# Reading the interface of a RusA minibinder

The target is crossover junction endodeoxyribonuclease RusA from Kushneria konosiri.

Target sequence: MEAPAREGGPMITLSMPYPPSTNRLWRSARTNGKTKVLSSDEAKRFYSHAAVAIAEQGARGRKLAGPIEMTVTLYPRNRAKFDIDNRLKSLLDAFTKSAVWIDDSQVQRITVERAEEIVKEGRCIVTISTIGERS

Starting binder sequence: QTNAERIKEAFEAVTKKLLEEAKTLKEARRVYRSARRHAGRAFEAAARNGPPEWKEYYEKKKQEYYERVKKKFEEREKELRAAQ

Backbone model:
């Protein structure tokens, strides 16, 4: 039952708030006769909650280097259909904003699965690991 | 806290709620099967991407999780049968 000693090692597991779909990240507003594109309220809430969750779970500032694999389980908040890949952008942005990795171009493989079960408010469970790590 | 414990905690929190909310044996069994599949993939990814000496470690942790969720499912199954 001995745990590996490397807490700052190649893998991180996080319970995350439900990421908003890409089409819900922005809103339009008019200011001084010009149209501006602003973050939606849903996006602002998600990034705020995500930053807190990442920090509380010890992943902020890890700056994982090199190629990364990410495995995602999405627990939807309702039965509404959605394109499964449309929630990845906000999730990747949250990890970049909190310096979990250096840049999202490091991500070489993503596995995403939609759970059949509904969780109130939704939930996302993510495993992030470096690829090809050897002892 | 180890990554194996993080995987267990993250999926147990969801699974506990889902089992409590299941109203039929069919629903509870679906939750149980899904819990194994989703957490299993996370343990398997950890085994695949971690140092080679960790492969047996994460396989063992996966099997321990399967036993824990099986027991939780059996408890819920018993409750649902008693409520008939």
């Amino acid at each position: 039952m001995e745990a590996p000693a490397r807490e700052g090692g190649p893998m991180i597991t996080l319970s995350m708030p439900y990421p908003p779909s890409t089409n819900r990240l922005w809103r339009s507003a008019r200011t001084n006769g010009k149209t501006k594109v602003l973050s939606s309220d849903e996006a602002k809430r998600f990034y705020s909650h995500a930053a807190v969750a990442i920090a509380e779970q010890g992943a902020r500032g890890r700056k994982l280097a090199g190629p990364i694999e990410m495995t995602v389980t999405l627990y939807p908040r309702n039965r509404a259909k959605f394109d499964i890949d449309n929630r990845l952008k906000s999730l990747l942005d949250a990890f970049t904003k909190s310096a979990v990795w250096i840049d999202d171009s490091q991500v070489q493989r993503i596995t995403v699965e939609r759970a059949e079960e509904i969780v109130k408010e939704g939930r996302c469970i993510v495993t992030i690991s470096t690829i090809g790590e050897r002892s | 806290q180890t990554n194996a414990e993080r995987i267990k905690e993250a999926f147990e929190a969801v699974t506990k709620k889902l089992l409590e909310e299941a109203k039929t044996l069919k629903e509870a069994r679906r939750v149980y099967r899904s819990a194994r599949r989703h957490a299993g993939r996370a343990f398997e990814a950890a085994a695949r991407n971690g140092p080679p000496e960790w492969k047996e470690y994460y396989e063992k942790k996966k099997q321990e999780y399967y036993e824990r969720v099986k027991k939780k499912f059996e408890e819920r199954e018993k409750e649902l049968r008693a409520a008939q």

All structures and binding effects here are inferred by computation, not measured.

## The binder's helices and the loop at position 49

Round 1. What happens to binding in the N3I+Y57N+E64V variant?

Prediction: It likely falls far below that of the starting design.

The variant has no reliable bound structure. At the start, binder Asn3 hydrogen-bonds to target Thr13, including its backbone, and binder Tyr57 rests on target Ala3 and Pro4. An isoleucine side chain cannot make hydrogen bonds, and asparagine lacks tyrosine's broad ring, so either loss could matter. Binder Glu64 has no consistent partner to lose.

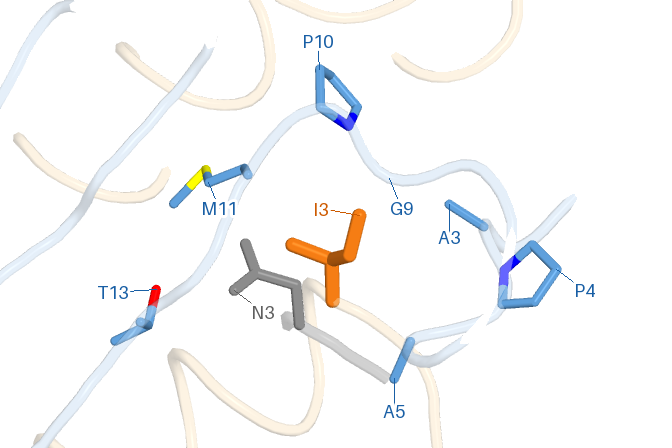
N3I near target Met11 and Thr13, with the old side chain in gray, the new one in orange and target residues in blue. These views use one predicted model apiece and draw its polar contacts as dashes; the text follows the consensus of the predictions, so the two can differ.

Round 2. Does A10I+N49F improve, impair or maintain binding?

Prediction: It likely improves binding, making this the best design so far.

Binder Ala10 reaches only target Ile125, whereas the larger Ile10 also covers target Thr13, Leu14 and Ser15. In the binder's loop, Phe49 trades asparagine's hydrogen bonds to target Glu69 and Ser129 for packing against target Glu69 and Arg109, plus a backbone hydrogen bond to target Gly132. The extra buried surface plausibly outweighs a lost salt bridge between binder Arg48 and target Glu69. Both replacements carry forward, and neither can take sole credit.

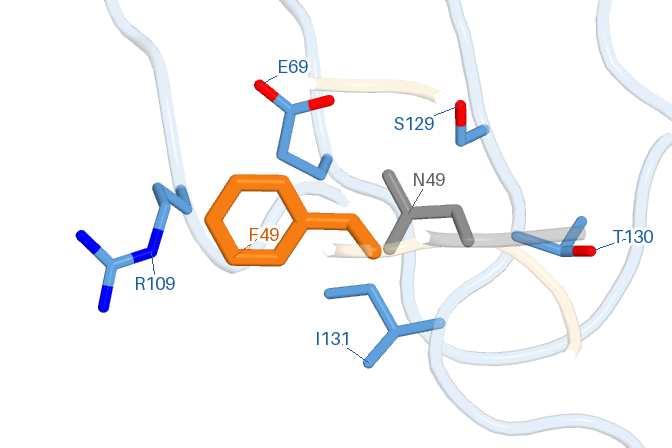
N49F beside target Glu69, Arg109 and Ser129.

Round 3. Does binding survive N3E+I10L+F49N intact?

Prediction: No, it weakens sharply against the best design so far.

Binder Glu3 keeps asparagine's contacts and adds a salt bridge to target Arg6. However, binder Leu10 no longer reaches target Ile125, and binder Asn49 exchanges the ring's packing for a hydrogen bond to target Glu69 and contact with target Ser129. Binder Arg30 and Arg48 also gain salt bridges, which suggests that added charge pairs do not make up for poorer fit here.

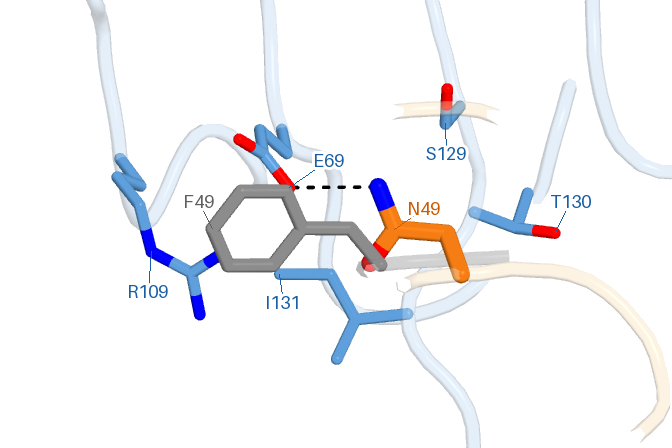
F49N beside target Glu69, Arg109 and Ser129.

Round 4. Is R30E+F49L worse at binding than the best design so far?

Prediction: Yes, far worse.

Binder Arg30 only grazes target Glu116 and Glu117, and Glu30 puts a negative charge near that acidic loop, where it may be repelled. Binder Leu49 lies against target Glu69 and Ser129 but loses phenylalanine's contacts with target Arg109 and Gly132. Either replacement could be responsible.

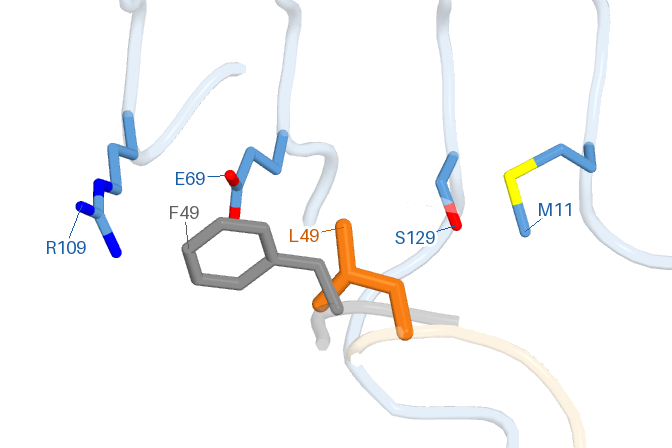
F49L among target Met11, Glu69, Arg109 and Ser129.

Round 5. Does L18Y+R30D+P51Y tend to improve or spoil binding?

Prediction: It tends to spoil it badly.

The binder cannot be placed with confidence, leaving only the old contacts as clues. Binder Leu18 touches target Glu117, and binder Pro51 skims target Gly8 and Met11. Tyrosines may be too bulky at those sites, removing proline may loosen the loop, and binder Asp30 again brings an acid toward the target's glutamates.

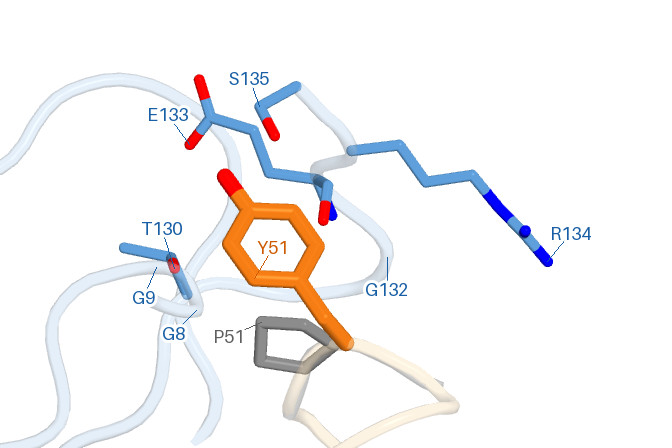
P51Y laid onto the earlier design's pose, near target Gly8, Gly9 and Gly132.

## Along the target's strands and N-terminal tail

Round 6. True or false: R6L+P52D changes binding very little?

Prediction: False; binding deteriorates greatly.

Binder Arg6 hydrogen-bonds to Gln57 on a target helix, while Leu6 merely brushes target Thr13. At the start of the binder's third helix, Asp52 touches target Arg134 as proline does, without gaining a salt bridge. The lost hydrogen bond and the loss of proline's rigidity are both possible causes.

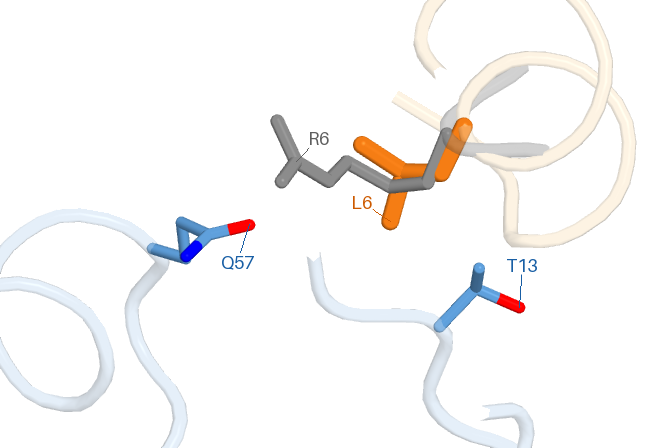
R6L with target Thr13 and Gln57.

Round 7. What happens to binding with I10Q+E64L?

Prediction: It likely goes down.

Binder Gln10 hydrogen-bonds to target Ser15 and still meets target Ile125, but gives up target Thr13 and Leu14. Binder position 64 makes no lasting contact in either form. Suspicion therefore falls on position 10, where a polar amide may be a poor exchange for nonpolar coverage of the strand.

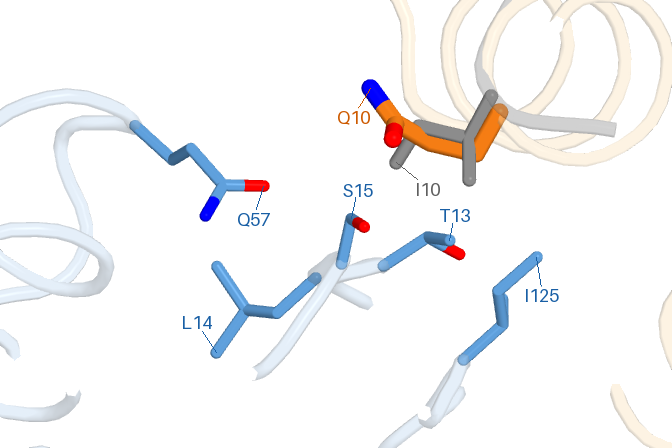
I10Q facing target Thr13, Leu14, Ser15 and Ile125.

Round 8. Would A46M+W54R+K60Y improve, impair or maintain binding?

Prediction: It likely impairs binding severely.

No dependable complex emerges. Binder Trp54 normally spreads its ring across target Pro4, Glu7, Gly8 and Met11, a surface that flexible, charged arginine may cover poorly. Binder Ala46 and Lys60 make only glancing contact, though bulkier replacements there could also interfere.

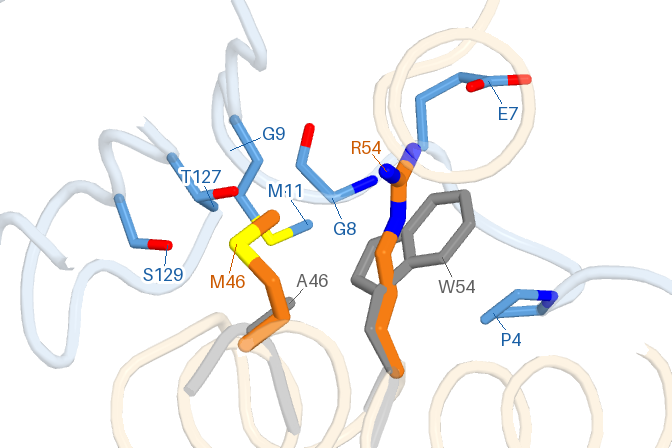
W54R+A46M laid onto the earlier design's pose, near target Pro4, Glu7, Met11 and Ser129.

Round 9. Does binding come through V14N+S34E intact?

Prediction: No, it weakens dramatically.

The variant's position on the target is uncertain. Beforehand, binder Val14 sits against target Tyr75, and binder Ser34 hydrogen-bonds to target Glu117. Asparagine makes the first contact polar and glutamate would set acid against acid at the second, so both are plausible mismatches.

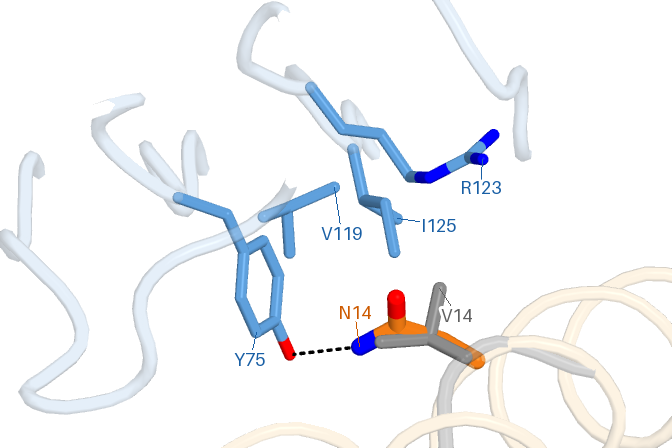
V14N near target Tyr75, Val119, Arg123 and Ile125.

Round 10. Is R6L+I7L+F49M a weaker binder than the best design so far?

Prediction: Yes, it is weaker.

Binder Met49 settles into a broad patch that includes target Met11, Glu69, Thr71 and Ser129, and binder Leu7 keeps isoleucine's contact with target Thr13. Binder Leu6 also meets that threonine but loses the bond to target Gln57. Meanwhile, binder Asn3 loses a hydrogen bond to target Thr13, and binder Ile10 leaves target Thr13 and Leu14. A disturbed first helix may cost more than the new contacts return.

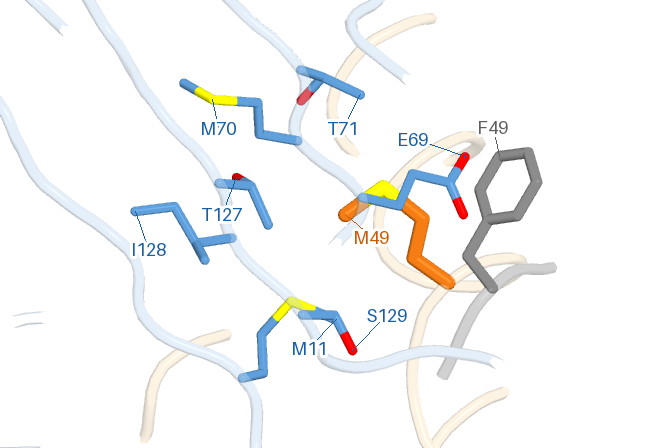
F49M among target Met11, Glu69, Thr71, Thr127 and Ser129.

Round 11. Is N3E+S34T+H38L likely to help or harm binding?

Prediction: It likely does great harm.

No convincing binding arrangement is found. Binder His38, on the second helix, contacts target Thr73 and Ala115 and hydrogen-bonds to target Glu113, a bond leucine's side chain cannot supply. Binder Thr34 retains the hydroxyl that serine offers target Glu117. Binder Glu3 can keep asparagine's contacts, as in round 3, but that variant also fares badly, so the blame remains shared.

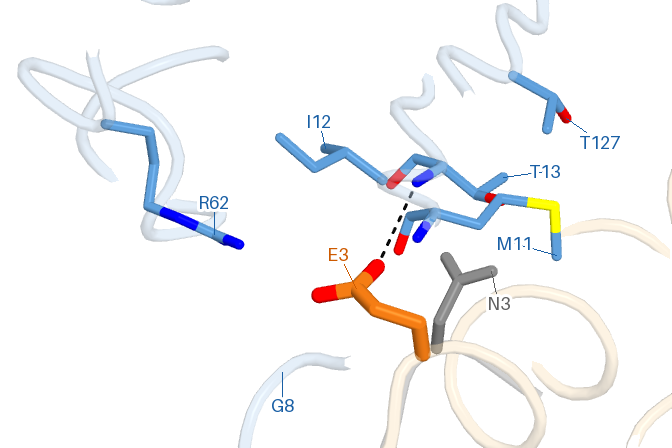
N3E near target Met11, Ile12, Thr13 and Arg62.

Round 12. True or false: N3R+I10L+Y57F leaves binding about the same?

Prediction: False; binding drops steeply.

The modelled complex is too uncertain to read. Arginine may be too long to reproduce binder Asn3's hydrogen bonds to target Thr13, and binder Leu10 misses target Ile125 in round 3. Binder Phe57 keeps a ring for target Glu2, Ala3 and Pro4, but the effect of removing its hydroxyl cannot be separated out.

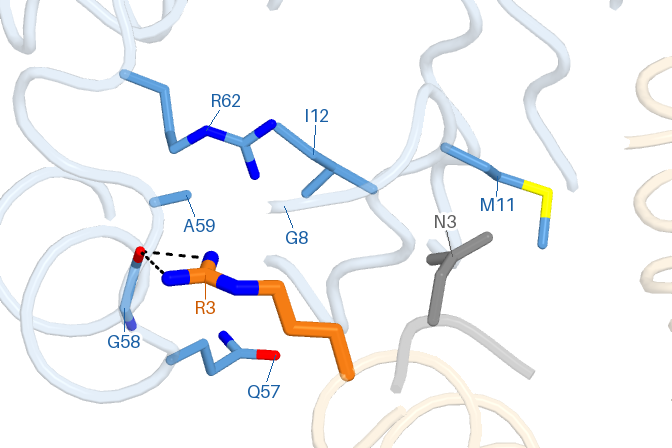
N3R near target Met11, Ile12, Gln57 and Arg62.

## Around target Tyr75, the acidic loop and the interface rim

Round 13. What becomes of binding in the V31E+K60A+E64Q variant?

Prediction: It likely goes far down.

The variant finds no well-defined placement, and the old contacts explain little. Binder Val31 and Lys60 only skirt target Glu117 and Met1, respectively, and binder Glu64 has no regular partner. Repulsion between binder Glu31 and target Glu117 is one possibility.

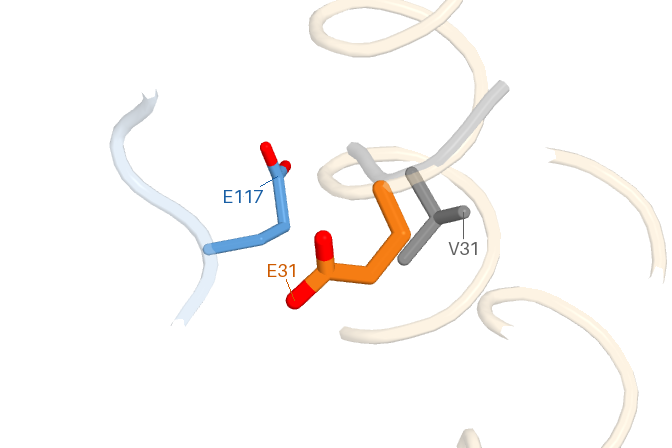
V31E laid onto the earlier design's pose, beside target Glu117.

Round 14. Should we expect V14M+Y57N to improve, impair or maintain binding?

Prediction: It likely impairs binding greatly.

There is no trustworthy structure to inspect. Methionine may crowd the space where binder Val14 meets target Tyr75, while binder Asn57 lacks the ring that lies along the target's tail. Y57N also appears in round 1 with a similar result, though never alone.

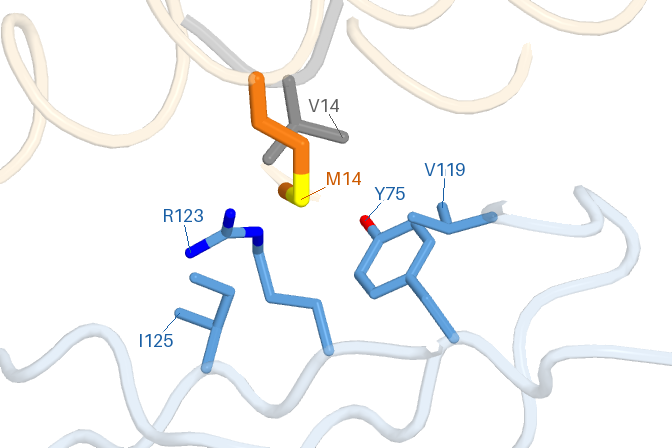
V14M near target Tyr75, Val119, Arg123 and Ile125.

Round 15. Does binding survive K17E+A42S+G50A intact?

Prediction: Yes, and it improves, so these replacements join the best design so far.

Binder Lys17 has no stable contact, whereas Glu17 forms a salt bridge with target Arg123. Binder Ser42 and Ala50 remain peripheral, near target Thr127 and Met11, respectively. Elsewhere, binder Leu18 gains target Tyr75 and Val119, and binder Arg48 recovers its bridge to target Glu69 as binder Phe49 leaves target Glu69 and Arg109. The charge reversal is an appealing explanation, but it is not tested alone.

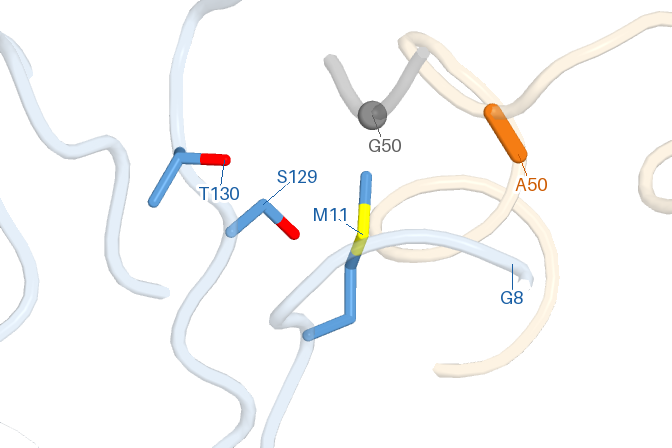
G50A with target Gly8, Met11, Ser129 and Thr130.

Round 16. Is K26E+S34H+K70L worse at binding than the best design so far?

Prediction: No, it is better, and these replacements carry forward too.

Binder His34 preserves serine's hydrogen bond to target Glu117 and adds packing against target Glu116 and Glu117. A ring that can donate a hydrogen bond seems well suited to this acidic loop. Binder positions 26 and 70 have no persistent target contact before or after, although they could contribute through the binder's own fold.

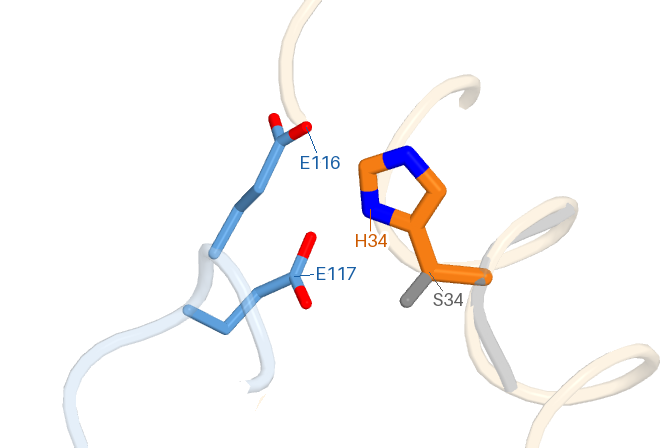
S34H beside target Glu116 and Glu117.

Round 17. Does R6K+I10V+E64R tend to strengthen or spoil binding?

Prediction: It tends to spoil it severely.

Binder Lys6 retains arginine's hydrogen bond to target Gln57, and binder position 64 still only grazes target Met1. The shorter binder Val10 keeps target Ser15 and Ile125 but loses target Thr13 and Leu14, while binder Asn3 slips off target Ile12. Reduced coverage of this strand is the likeliest visible cause, echoing round 7.

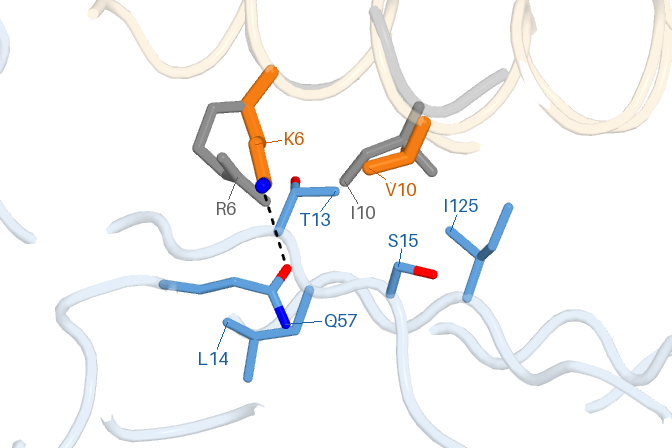
I10V+R6K facing target Thr13, Leu14, Ser15, Gln57 and Ile125.

Round 18. True or false: L18Q+E21A+K61E makes little difference to binding?

Prediction: False; binding deteriorates sharply.

Binder Gln18 stays against target Glu117 and hydrogen-bonds to the backbone of target Ile118, but loses leucine's packing with target Tyr75 and Val119. Binder Ala21 gives up a faint contact with target Ile118, and binder Glu61 gains a hydrogen bond to the backbone of target Met1. The new polar contacts apparently fail to repay the lost nonpolar ones.

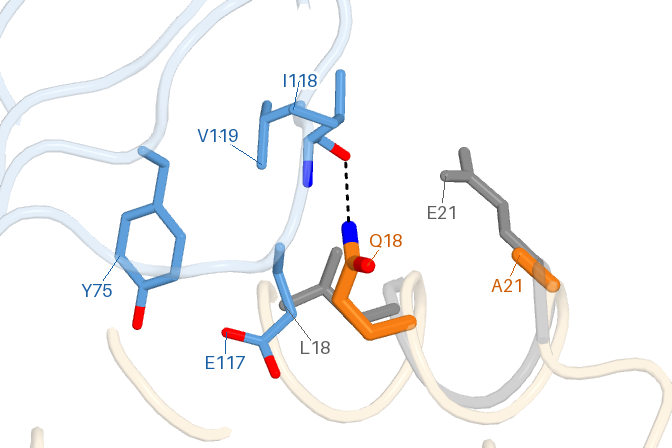
L18Q+E21A near target Tyr75, Glu117, Ile118 and Val119.

## The whole interface

The best design overall comes from round 16 and carries A10I+K17E+K26E+S34H+A42S+N49F+G50A+K70L. It is predicted to bind far better than the starting design, with a confidently modelled interface.

Final binder sequence: QTNAERIKEIFEAVTKELLEEAKTLEEARRVYRHARRHAGRSFEAAARFAPPEWKEYYEKKKQEYYERVLKKFEEREKELRAAQ

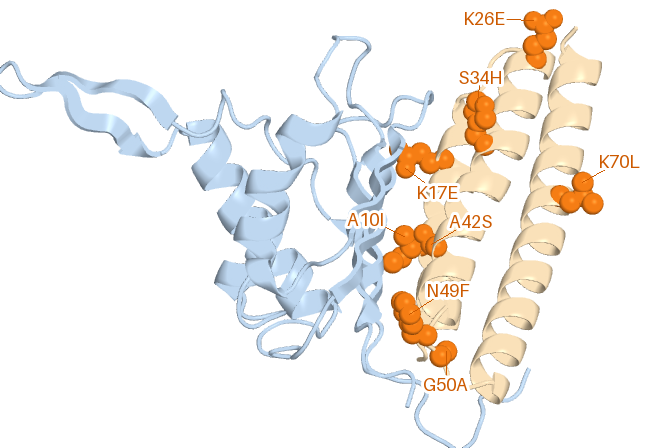
The final complex, with the target in pale blue, the binder in pale orange and side chains that differ from the start as orange spheres.

What does this target want? Because replacements always arrive in groups, preferences at single positions are inferences. On the binder's first helix, the predictions favor a nonpolar face of Ile7, Ile10, Phe11, Val14 and Leu18, running across target Thr13, Ile125, Tyr75 and Val119. Shape seems to count: of the residues tried at binder position 10, only isoleucine is seen to span target Thr13, Leu14, Ser15 and Ile125. Polar partners frame this face, with binder Asn3, Arg6 and Glu17 meeting target Thr13, Gln57 and Arg123, respectively.

On the second helix, the predictions favor positive charges and hydrogen-bond donors. Binder Arg37, His38 and Arg41 engage target Glu113, binder His34 meets target Glu117, and binder Arg48 pairs with target Glu69. Beyond that helix they favor aromatic rings, with binder Phe49 ending up against target Ile131, and binder Trp54 and Tyr57 along the target's N-terminal tail.

The predictions disfavor designs that put acids at binder positions 30, 31 or 34, make positions 10, 14 or 18 polar, or remove the rings at 38, 49, 54 or 57. They generally favor keeping well-fitted packing over trading it for another hydrogen bond or salt bridge.